Student: The target is the bacterial Clp protease adapter protein ClpS: MGVSDTATRTQPRTQTRTPPQYKVLLLNDDYTPMDFVVEVLMRFFGKSELEAVRVMLEVHHAGVGVAGVYPFEIAETKVAQVTRAAQQAEYPLQCTLEPE

The starting binder is a nanobody: QVQLVESGGGLVQAGGSLRLSCAASGFTDSILRVNWFRRAPGKEREFVAAISWSRERTFYTDSVQGRFTISRDHAKNTVSLQMNSLRPEDTAVYYCAAVAGGRGVNFLYWGQGTRVTVSA

This is the structural model for those sequences.
């Protein structure tokens, strides 16, 4: 009987302490006004008006748009800020995280 | 372990119907909304429909309004997409995507997709 084979793993492509990044996403719905989405992007994500309109259109047409990419703690704060603003305005806008 | 599993895809003639299901399991956080997206060959992903857990409000893209109905089965923790009057343009891989979380932290989870082919 031969020697048992050994599983060998390839080393990671990089050995870095860069924190994991998360996409902060906005989801389309039929109810949240486009102007509100633009306001959120400018106010909380630092987008220029032109950039905010571009992302808003991505949300509207593709159903999901990327508002920004951040380390987890910052991304979590952005989600909380947007969620609170949407709740206060009584809009159903959803803001979520996804690993990059 | 969080899972979303789509089922119900297949081949159907134009004018026919299919019912897709999305079964959710392993969620430790509350599900807040379930969406259906689709990706046609050579095209970008697009929004199709969604249902919120709160008040069970439904949302549809214009091209499916009146033909597709999204619904939730509370007992089975599943979401269905009834697709009627299917057209060749509805041919795509359909993905369910769930928003889950609470207290200001929400994650988007994706299923692996189910293929729908509508022949002329």
């Amino acid at each position: 009987m031969g020697v048992s084979d050994t599983a060998t793993r390839t080393q990671p492509r990089t050995q870095t302490r860069t924190p994991p990044q998360y996409k902060v996403l906005l989801l389309n719905d039929d109810y949240t006004p486009m102007d509100f989405v633009v306001e959120v992007l400018m106010r909380f994500f630092g987008k220029s008006e032109l950039e905010a309109v571009r992302v808003m259109l991505e949300v509207h047409h593709a159903g999901v748009g990327v508002a920004g990419v951040y380390p987890f703690e910052i991304a979590e704060t952005k989600v909380a800020q947007v969620t609170r603003a949407a709740q206060q305005a009584e809009y159903p806008l959803q803001c979520t995280l996804e690993p990059e | 372990q969080v899972q979303l599993v789509e089922s119900g895809g297949g081949l159907v003639q134009a004018g026919g119907s299919l019912r897709l299901s999305c079964a959710a399991s392993g969620f430790t956080d509350s599900i807040l909304r379930v969406n259906w997206f689709r990706r046609a060959p050579g095209k970008e992903r697009e929004f199709v429909a969604a249902i919120s857990w709160s008040r069970e409000r439904t949302f549809y893209t214009d091209s499916v309004q009146g033909r597709f109905t999204i619904s939730r089965d509370h007992a089975k923790n599943t979401v269905s997409l009834q697709m009627n009057s299917l057209r060749p343009e509805d041919t795509a891989v359909y993905y369910c995507a769930a928003v889950a979380g609470g207290r200001g932290v929400n994650f988007l989870y994706w299923g692996q997709g189910t293929r729908v082919t509508v022949s002329a």

How does it sit on the target?

Tutor: Every structure and binding effect here is computed, not measured. Numbering runs sequentially along each chain, without an antibody scheme.

The binder's CDR3 loop lies along a target strand, with Asn106 and Leu108 forming backbone hydrogen bonds to target Leu97. Between them, Phe107 rests against target Tyr22, Phe72 and Leu97. Arg33 in CDR1, and Arg57 and Phe59 in CDR2, meet the target loop spanning Asn28 to Tyr31. In the framework, Phe37 touches target Gly63 and Val64, and Trp110 hydrogen-bonds to target Glu98. This is our first working design.

Student: Is mutating the binder with Asn106Ser and Phe107Asn bad news for binding?

Tutor: Yes, predicted binding is far worse, and the mutant has no reliable pose. Asn106 normally hydrogen-bonds to the backbone of target Cys95, while Phe107 supplies a broad nonpolar ring that asparagine lacks. Either change could be responsible.

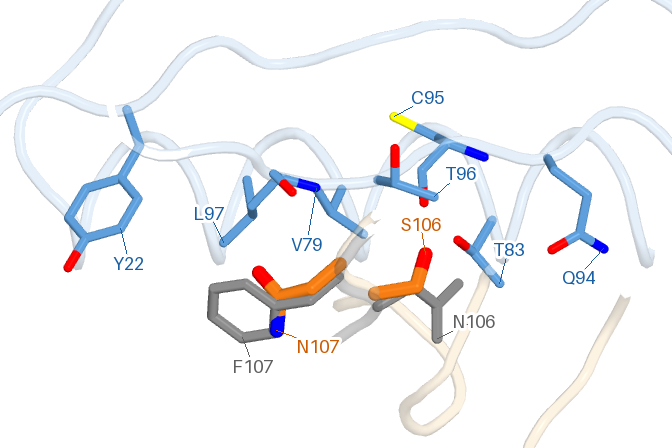
Asn106Ser and Phe107Asn, overlaid on the earlier pose near target Tyr22, Cys95 and Leu97, with old side chains gray, new ones orange and target residues blue. Each close-up shows one of several predicted models, with close polar atoms joined by dashes; some don't hold up in repeat predictions, and the text doesn't count them.

Student: Do Asn106Gln and Phe107Lys make the association less stable?

Tutor: Yes, much less stable in the prediction, with no dependable placement. Glutamine lengthens the side chain beside target Thr96, and lysine brings charge to a largely nonpolar patch. Their effects cannot be separated.

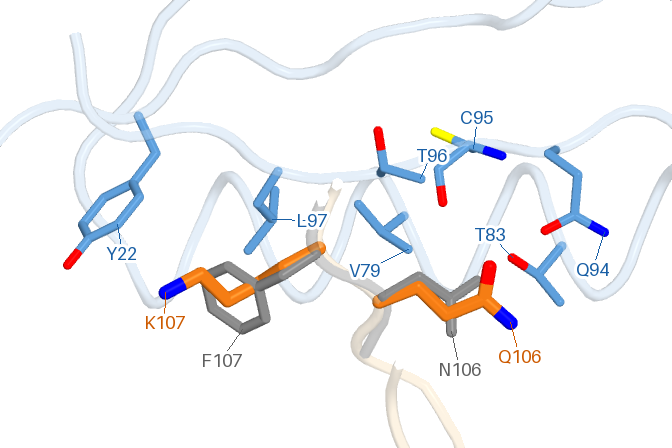
Asn106Gln and Phe107Lys, overlaid on the earlier pose near target Tyr22, Thr96 and Leu97.

Student: Should I expect Leu32Phe to leave binding intact, or change it?

Tutor: Expect a large change for the worse. This CDR1 leucine has no steady target contact, and the mutant's pose is uncertain, so contacts offer no explanation. Perhaps the larger ring disturbs the loop carrying Arg33.

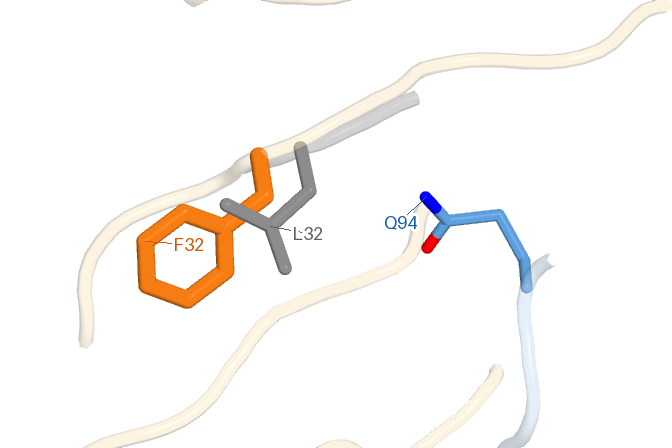
Leu32Phe near target Gln94.

Student: Following Asn106Thr, how does the binder compare with the working design?

Tutor: It is predicted to bind better. Threonine keeps the backbone pairing with target Leu97 and trades the bond to Cys95 for hydrogen bonds with Thr96. The backbone of binder Phe107 also gains a bond to Thr96. A short hydroxyl side chain seems to suit this strand, and the mutant becomes the working design.

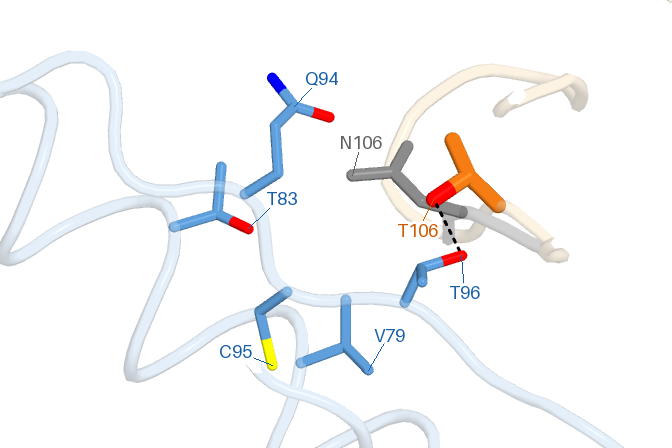
Asn106Thr near target Gln94, Cys95 and Thr96.

Student: Are Arg33Gly and Phe107Asn bad news?

Tutor: Yes, modelled binding is much poorer, and no convincing pose emerges. In the working design, Arg33 touches target Gln94 and hydrogen-bonds to the backbone of Pro92. Glycine removes that side chain, while asparagine replaces the ring lying against target Tyr22, Phe72 and Leu97. Both losses may matter.

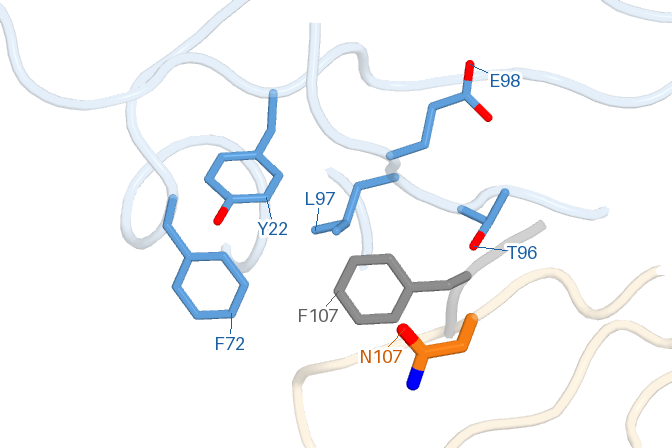
Phe107Asn near target Tyr22, Phe72 and Leu97.

Student: Do Phe59Gln and Phe107Tyr destabilize the complex?

Tutor: Yes, the prediction is far less favorable, with the pose unresolved. Glutamine removes a ring that now rests on target Tyr31 and Pro92. Tyrosine keeps the ring at 107 but adds a hydroxyl that might fit poorly, though this pair cannot show whether tyrosine alone is tolerated.

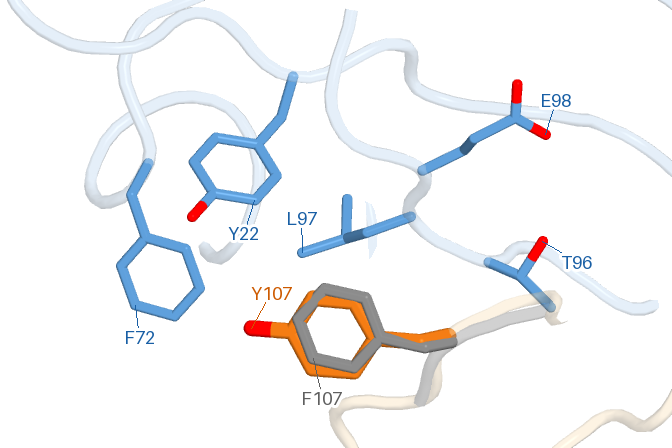
Phe107Tyr near target Tyr22, Phe72 and Leu97.

Student: Should Gly101Pro leave binding intact?

Tutor: No, expect it to become far worse. Gly101 has no consistent target contact, and the mutant cannot be placed reliably. The contacts do not explain this, but proline restricts the backbone and may prevent a shape CDR3 needs.

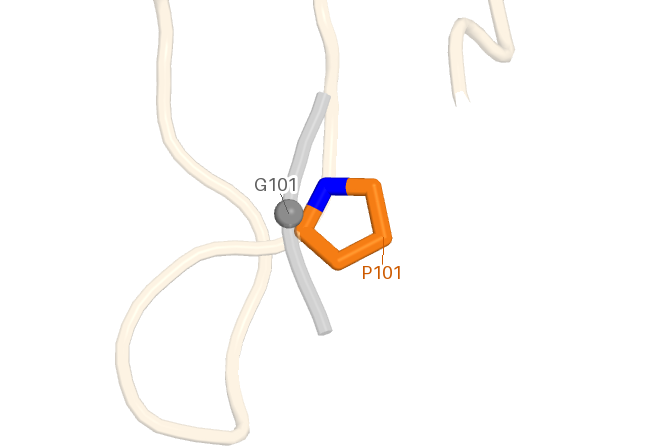
Gly101Pro, with no target residue close enough to draw.

Student: How does the mutant with Arg33Gln and Thr106Ala compare?

Tutor: Its computed binding is far weaker, with no trustworthy pose. Glutamine shortens the reach toward target Pro92 and Gln94, and alanine has no hydroxyl to offer target Thr96. Neither can be blamed alone.

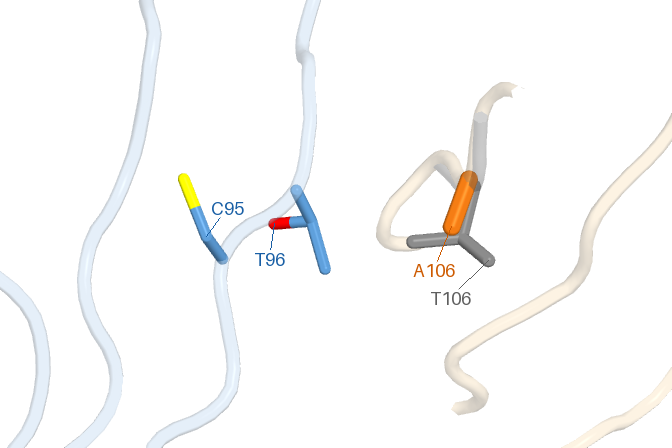
Thr106Ala near target Cys95 and Thr96.

Student: Are Gly104Tyr and Phe107Thr bad for binding?

Tutor: Yes, very bad in the prediction, which settles on no clear pose. Gly104 only grazes target Val79, and tyrosine there might crowd the site or strain CDR3. Threonine at 107 probably cannot cover target Tyr22, Phe72 and Leu97 as phenylalanine does.

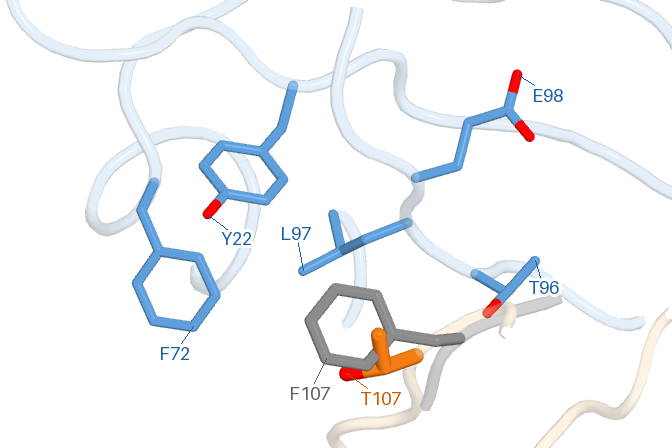
Phe107Thr near target Tyr22, Phe72 and Leu97.

Student: Do Arg57Lys and Thr106Ala make the association less stable?

Tutor: Yes, predicted stability falls sharply, and the placement is uncertain. Arg57 has no steady target contact in the working design, and lysine preserves its charge. That casts suspicion on losing the hydroxyl facing target Thr96, although alanine's effect is not isolated.

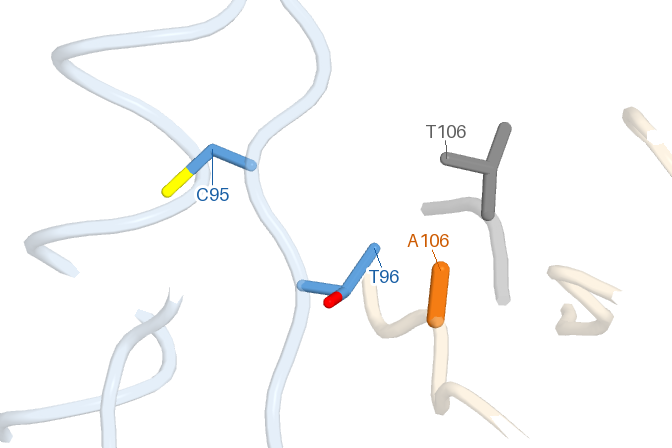
Thr106Ala beside target Cys95 and Thr96.

Student: Should I expect Arg57Leu and Thr106Ser to change binding?

Tutor: Yes, expect a large change for the better. Leu57 settles against target Tyr31 and Pro92, whose rings plausibly suit a nonpolar side chain. Ser106 keeps threonine's bonds to target Thr96 and Leu97. Binder Arg33 also gains a hydrogen bond to target Asn28, and Phe59 a contact with target Asp29. The new packing points toward leucine, but the credit cannot be divided. Both mutations enter the working design.

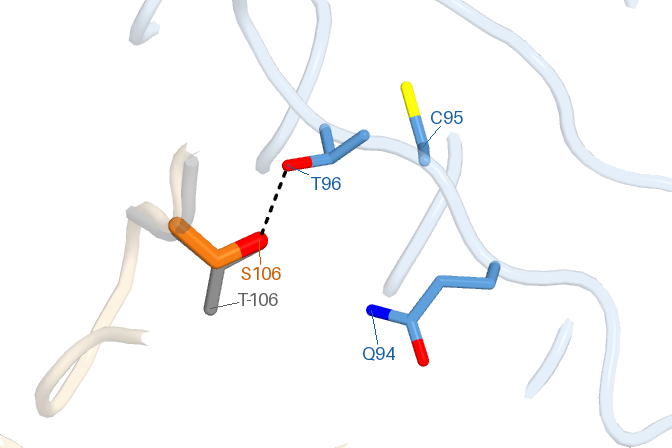
Thr106Ser near target Gln94, Cys95 and Thr96.

Student: Following Phe59Thr, how does the binder compare with that design?

Tutor: It is predicted to bind worse. Phe59 lies across target Asp29, Asp30 and Tyr31, whereas threonine loses the Tyr31 packing. Binder residues 58 to 60 gain hydrogen bonds to this loop, but target Asn28 loses a hydrogen bond from Arg33 and its contact with framework Phe47. The new bonds apparently do not repay those losses.

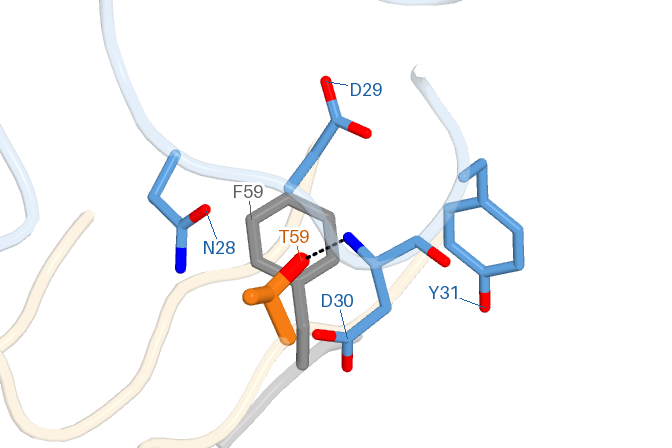
Phe59Thr near target Asn28, Asp29, Asp30 and Tyr31.

Student: Are Val105Leu and Leu108Lys bad news?

Tutor: Yes, modelled binding is far worse, without a credible pose. Val105 touches target Leu97, and Leu108 touches target Leu25. Placing a charge against that nonpolar surface seems costly, though extra bulk at 105 could contribute.

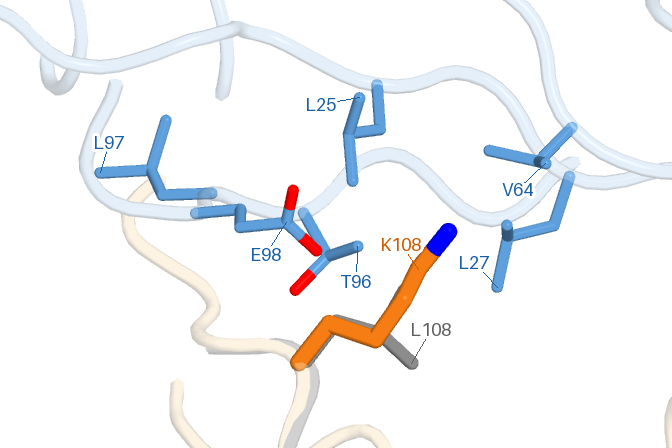
Leu108Lys, overlaid on the earlier pose near target Leu25, Leu27 and Leu97.

Student: Do Phe107Gln and Leu108Trp weaken the association?

Tutor: Yes, greatly, according to the prediction, and the binder's position becomes unclear. Glutamine removes the ring against target Tyr22 and Leu97, while tryptophan may be too large beside target Leu25. Either could upset the backbone pairing.

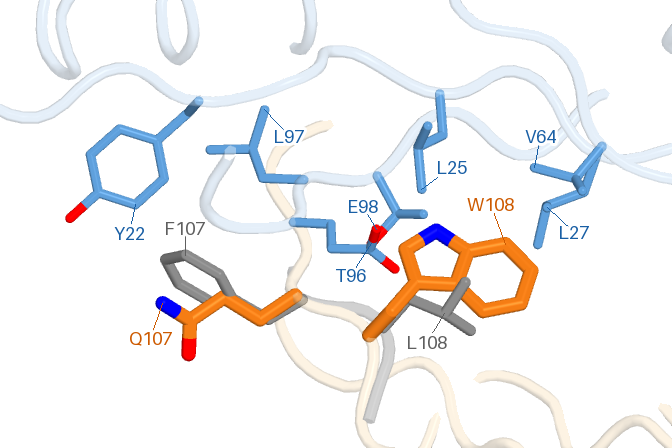
Phe107Gln and Leu108Trp, overlaid on the earlier pose near target Tyr22, Leu25 and Leu97.

Student: Should Ser106Arg leave binding intact, or change it?

Tutor: Expect it to get much worse. Arginine keeps the backbone pairing with target Leu97 and reaches Val79 and Gln94, but gives up the hydrogen bonds to Thr96. The pose shifts, and binder Arg33 leaves target Leu27 and Asn28 for Pro92 and Gln94. The long side chain seems to fit only by displacing the binder.

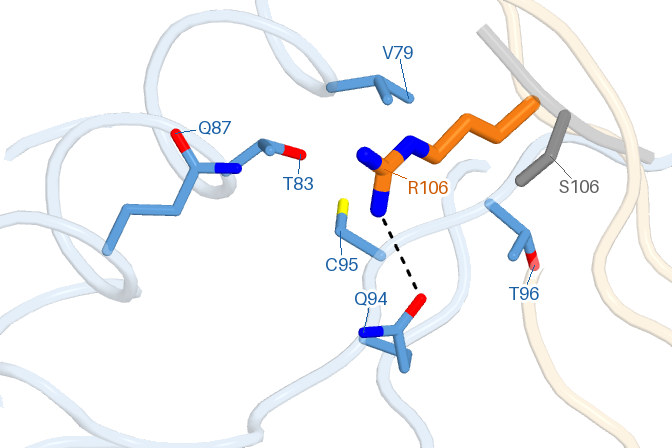
Ser106Arg near target Val79, Gln94 and Thr96.

Student: How does the binder compare after Arg33Lys and Val99Ile?

Tutor: Its predicted binding is far weaker. Arg33 rests on target Leu27 and hydrogen-bonds to Asn28, while lysine merely brushes Asn28, Asp29 and Gln94. In CDR3, Ile99 keeps valine's contact with target Thr96 but exchanges Gln94 for Leu27. Binder Phe47 loses its contact with Asn28, and Leu57 comes away from target Tyr31 and Pro92. Charge alone may be insufficient at 33, or isoleucine may intrude on its space.

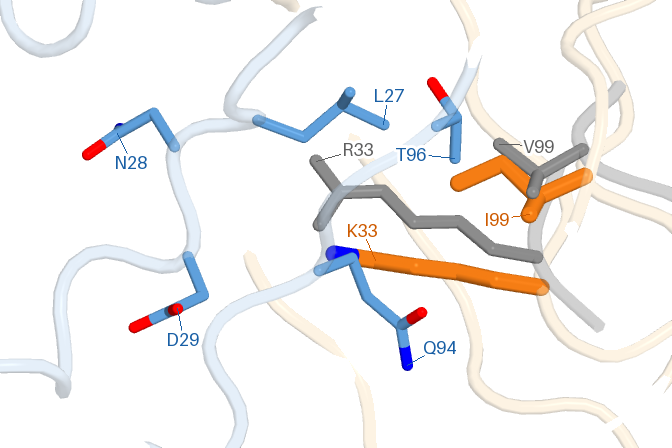
Arg33Lys and Val99Ile near target Leu27, Asn28 and Thr96.

Student: Is Ser106Phe bad news for binding?

Tutor: Yes, computed binding is far worse. Phenylalanine retains the backbone pairing with target Leu97 and touches Thr96, but no longer hydrogen-bonds to that threonine. Binder Arg33 loses a bond to target Asn28, and Leu57 its packing against Tyr31 and Pro92. Bulk here appears to disturb the wider interface.

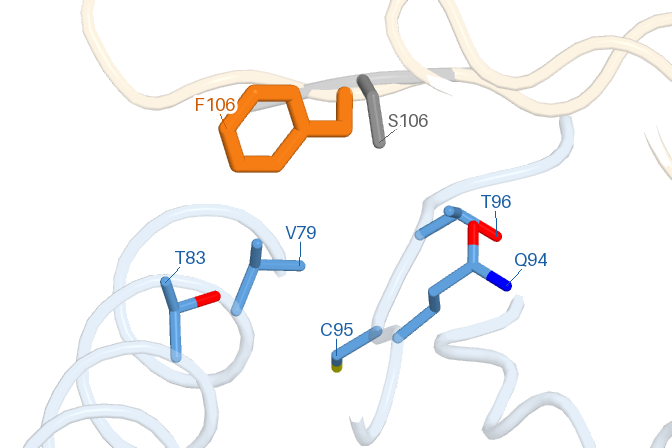
Ser106Phe near target Val79, Cys95 and Thr96.

Student: Which design ranks highest overall?

Tutor: The one differing from the start by Arg57Leu and Asn106Ser, which is predicted to bind far better than the starting design: QVQLVESGGGLVQAGGSLRLSCAASGFTDSILRVNWFRRAPGKEREFVAAISWSRELTFYTDSVQGRFTISRDHAKNTVSLQMNSLRPEDTAVYYCAAVAGGRGVSFLYWGQGTRVTVSA

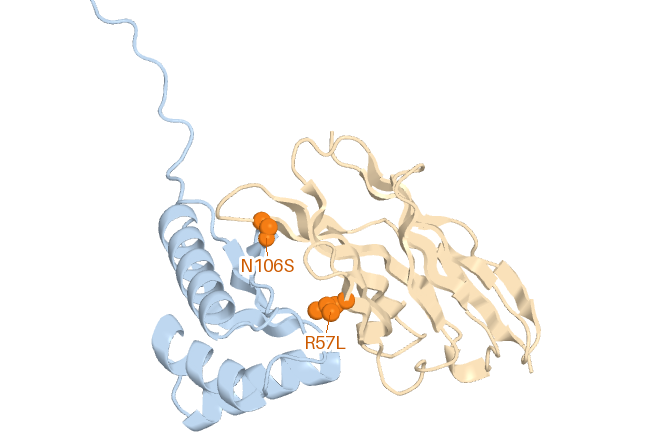
The final complex, with the target pale blue, the binder pale orange, and the changed side chains, Leu57 and Ser106, as orange spheres.

Student: What does this target want from a binder?

Tutor: The predictions favor a CDR3 whose backbone pairs with target Leu97, with a small hydroxyl side chain, serine or threonine, at 106 to bond with target Thr96. They favor keeping Phe107 and Leu108 against the nonpolar surface of target Tyr22, Leu25 and Leu97. Every replacement of those two fares badly, though always alongside another mutation.

At the target's loops, the favored arrangement has Arg33 hydrogen-bonding to target Asn28, nonpolar Leu57 against target Tyr31 and Pro92, and aromatic Phe59 across target Asp29 to Tyr31.

The predictions argue against bulk at binder position 106, threonine at 59 and, less directly, polar or charged replacements at 107 and 108. They also disfavor phenylalanine at 32 and proline at 101, where residues without steady target contacts may still hold the binding loops in shape.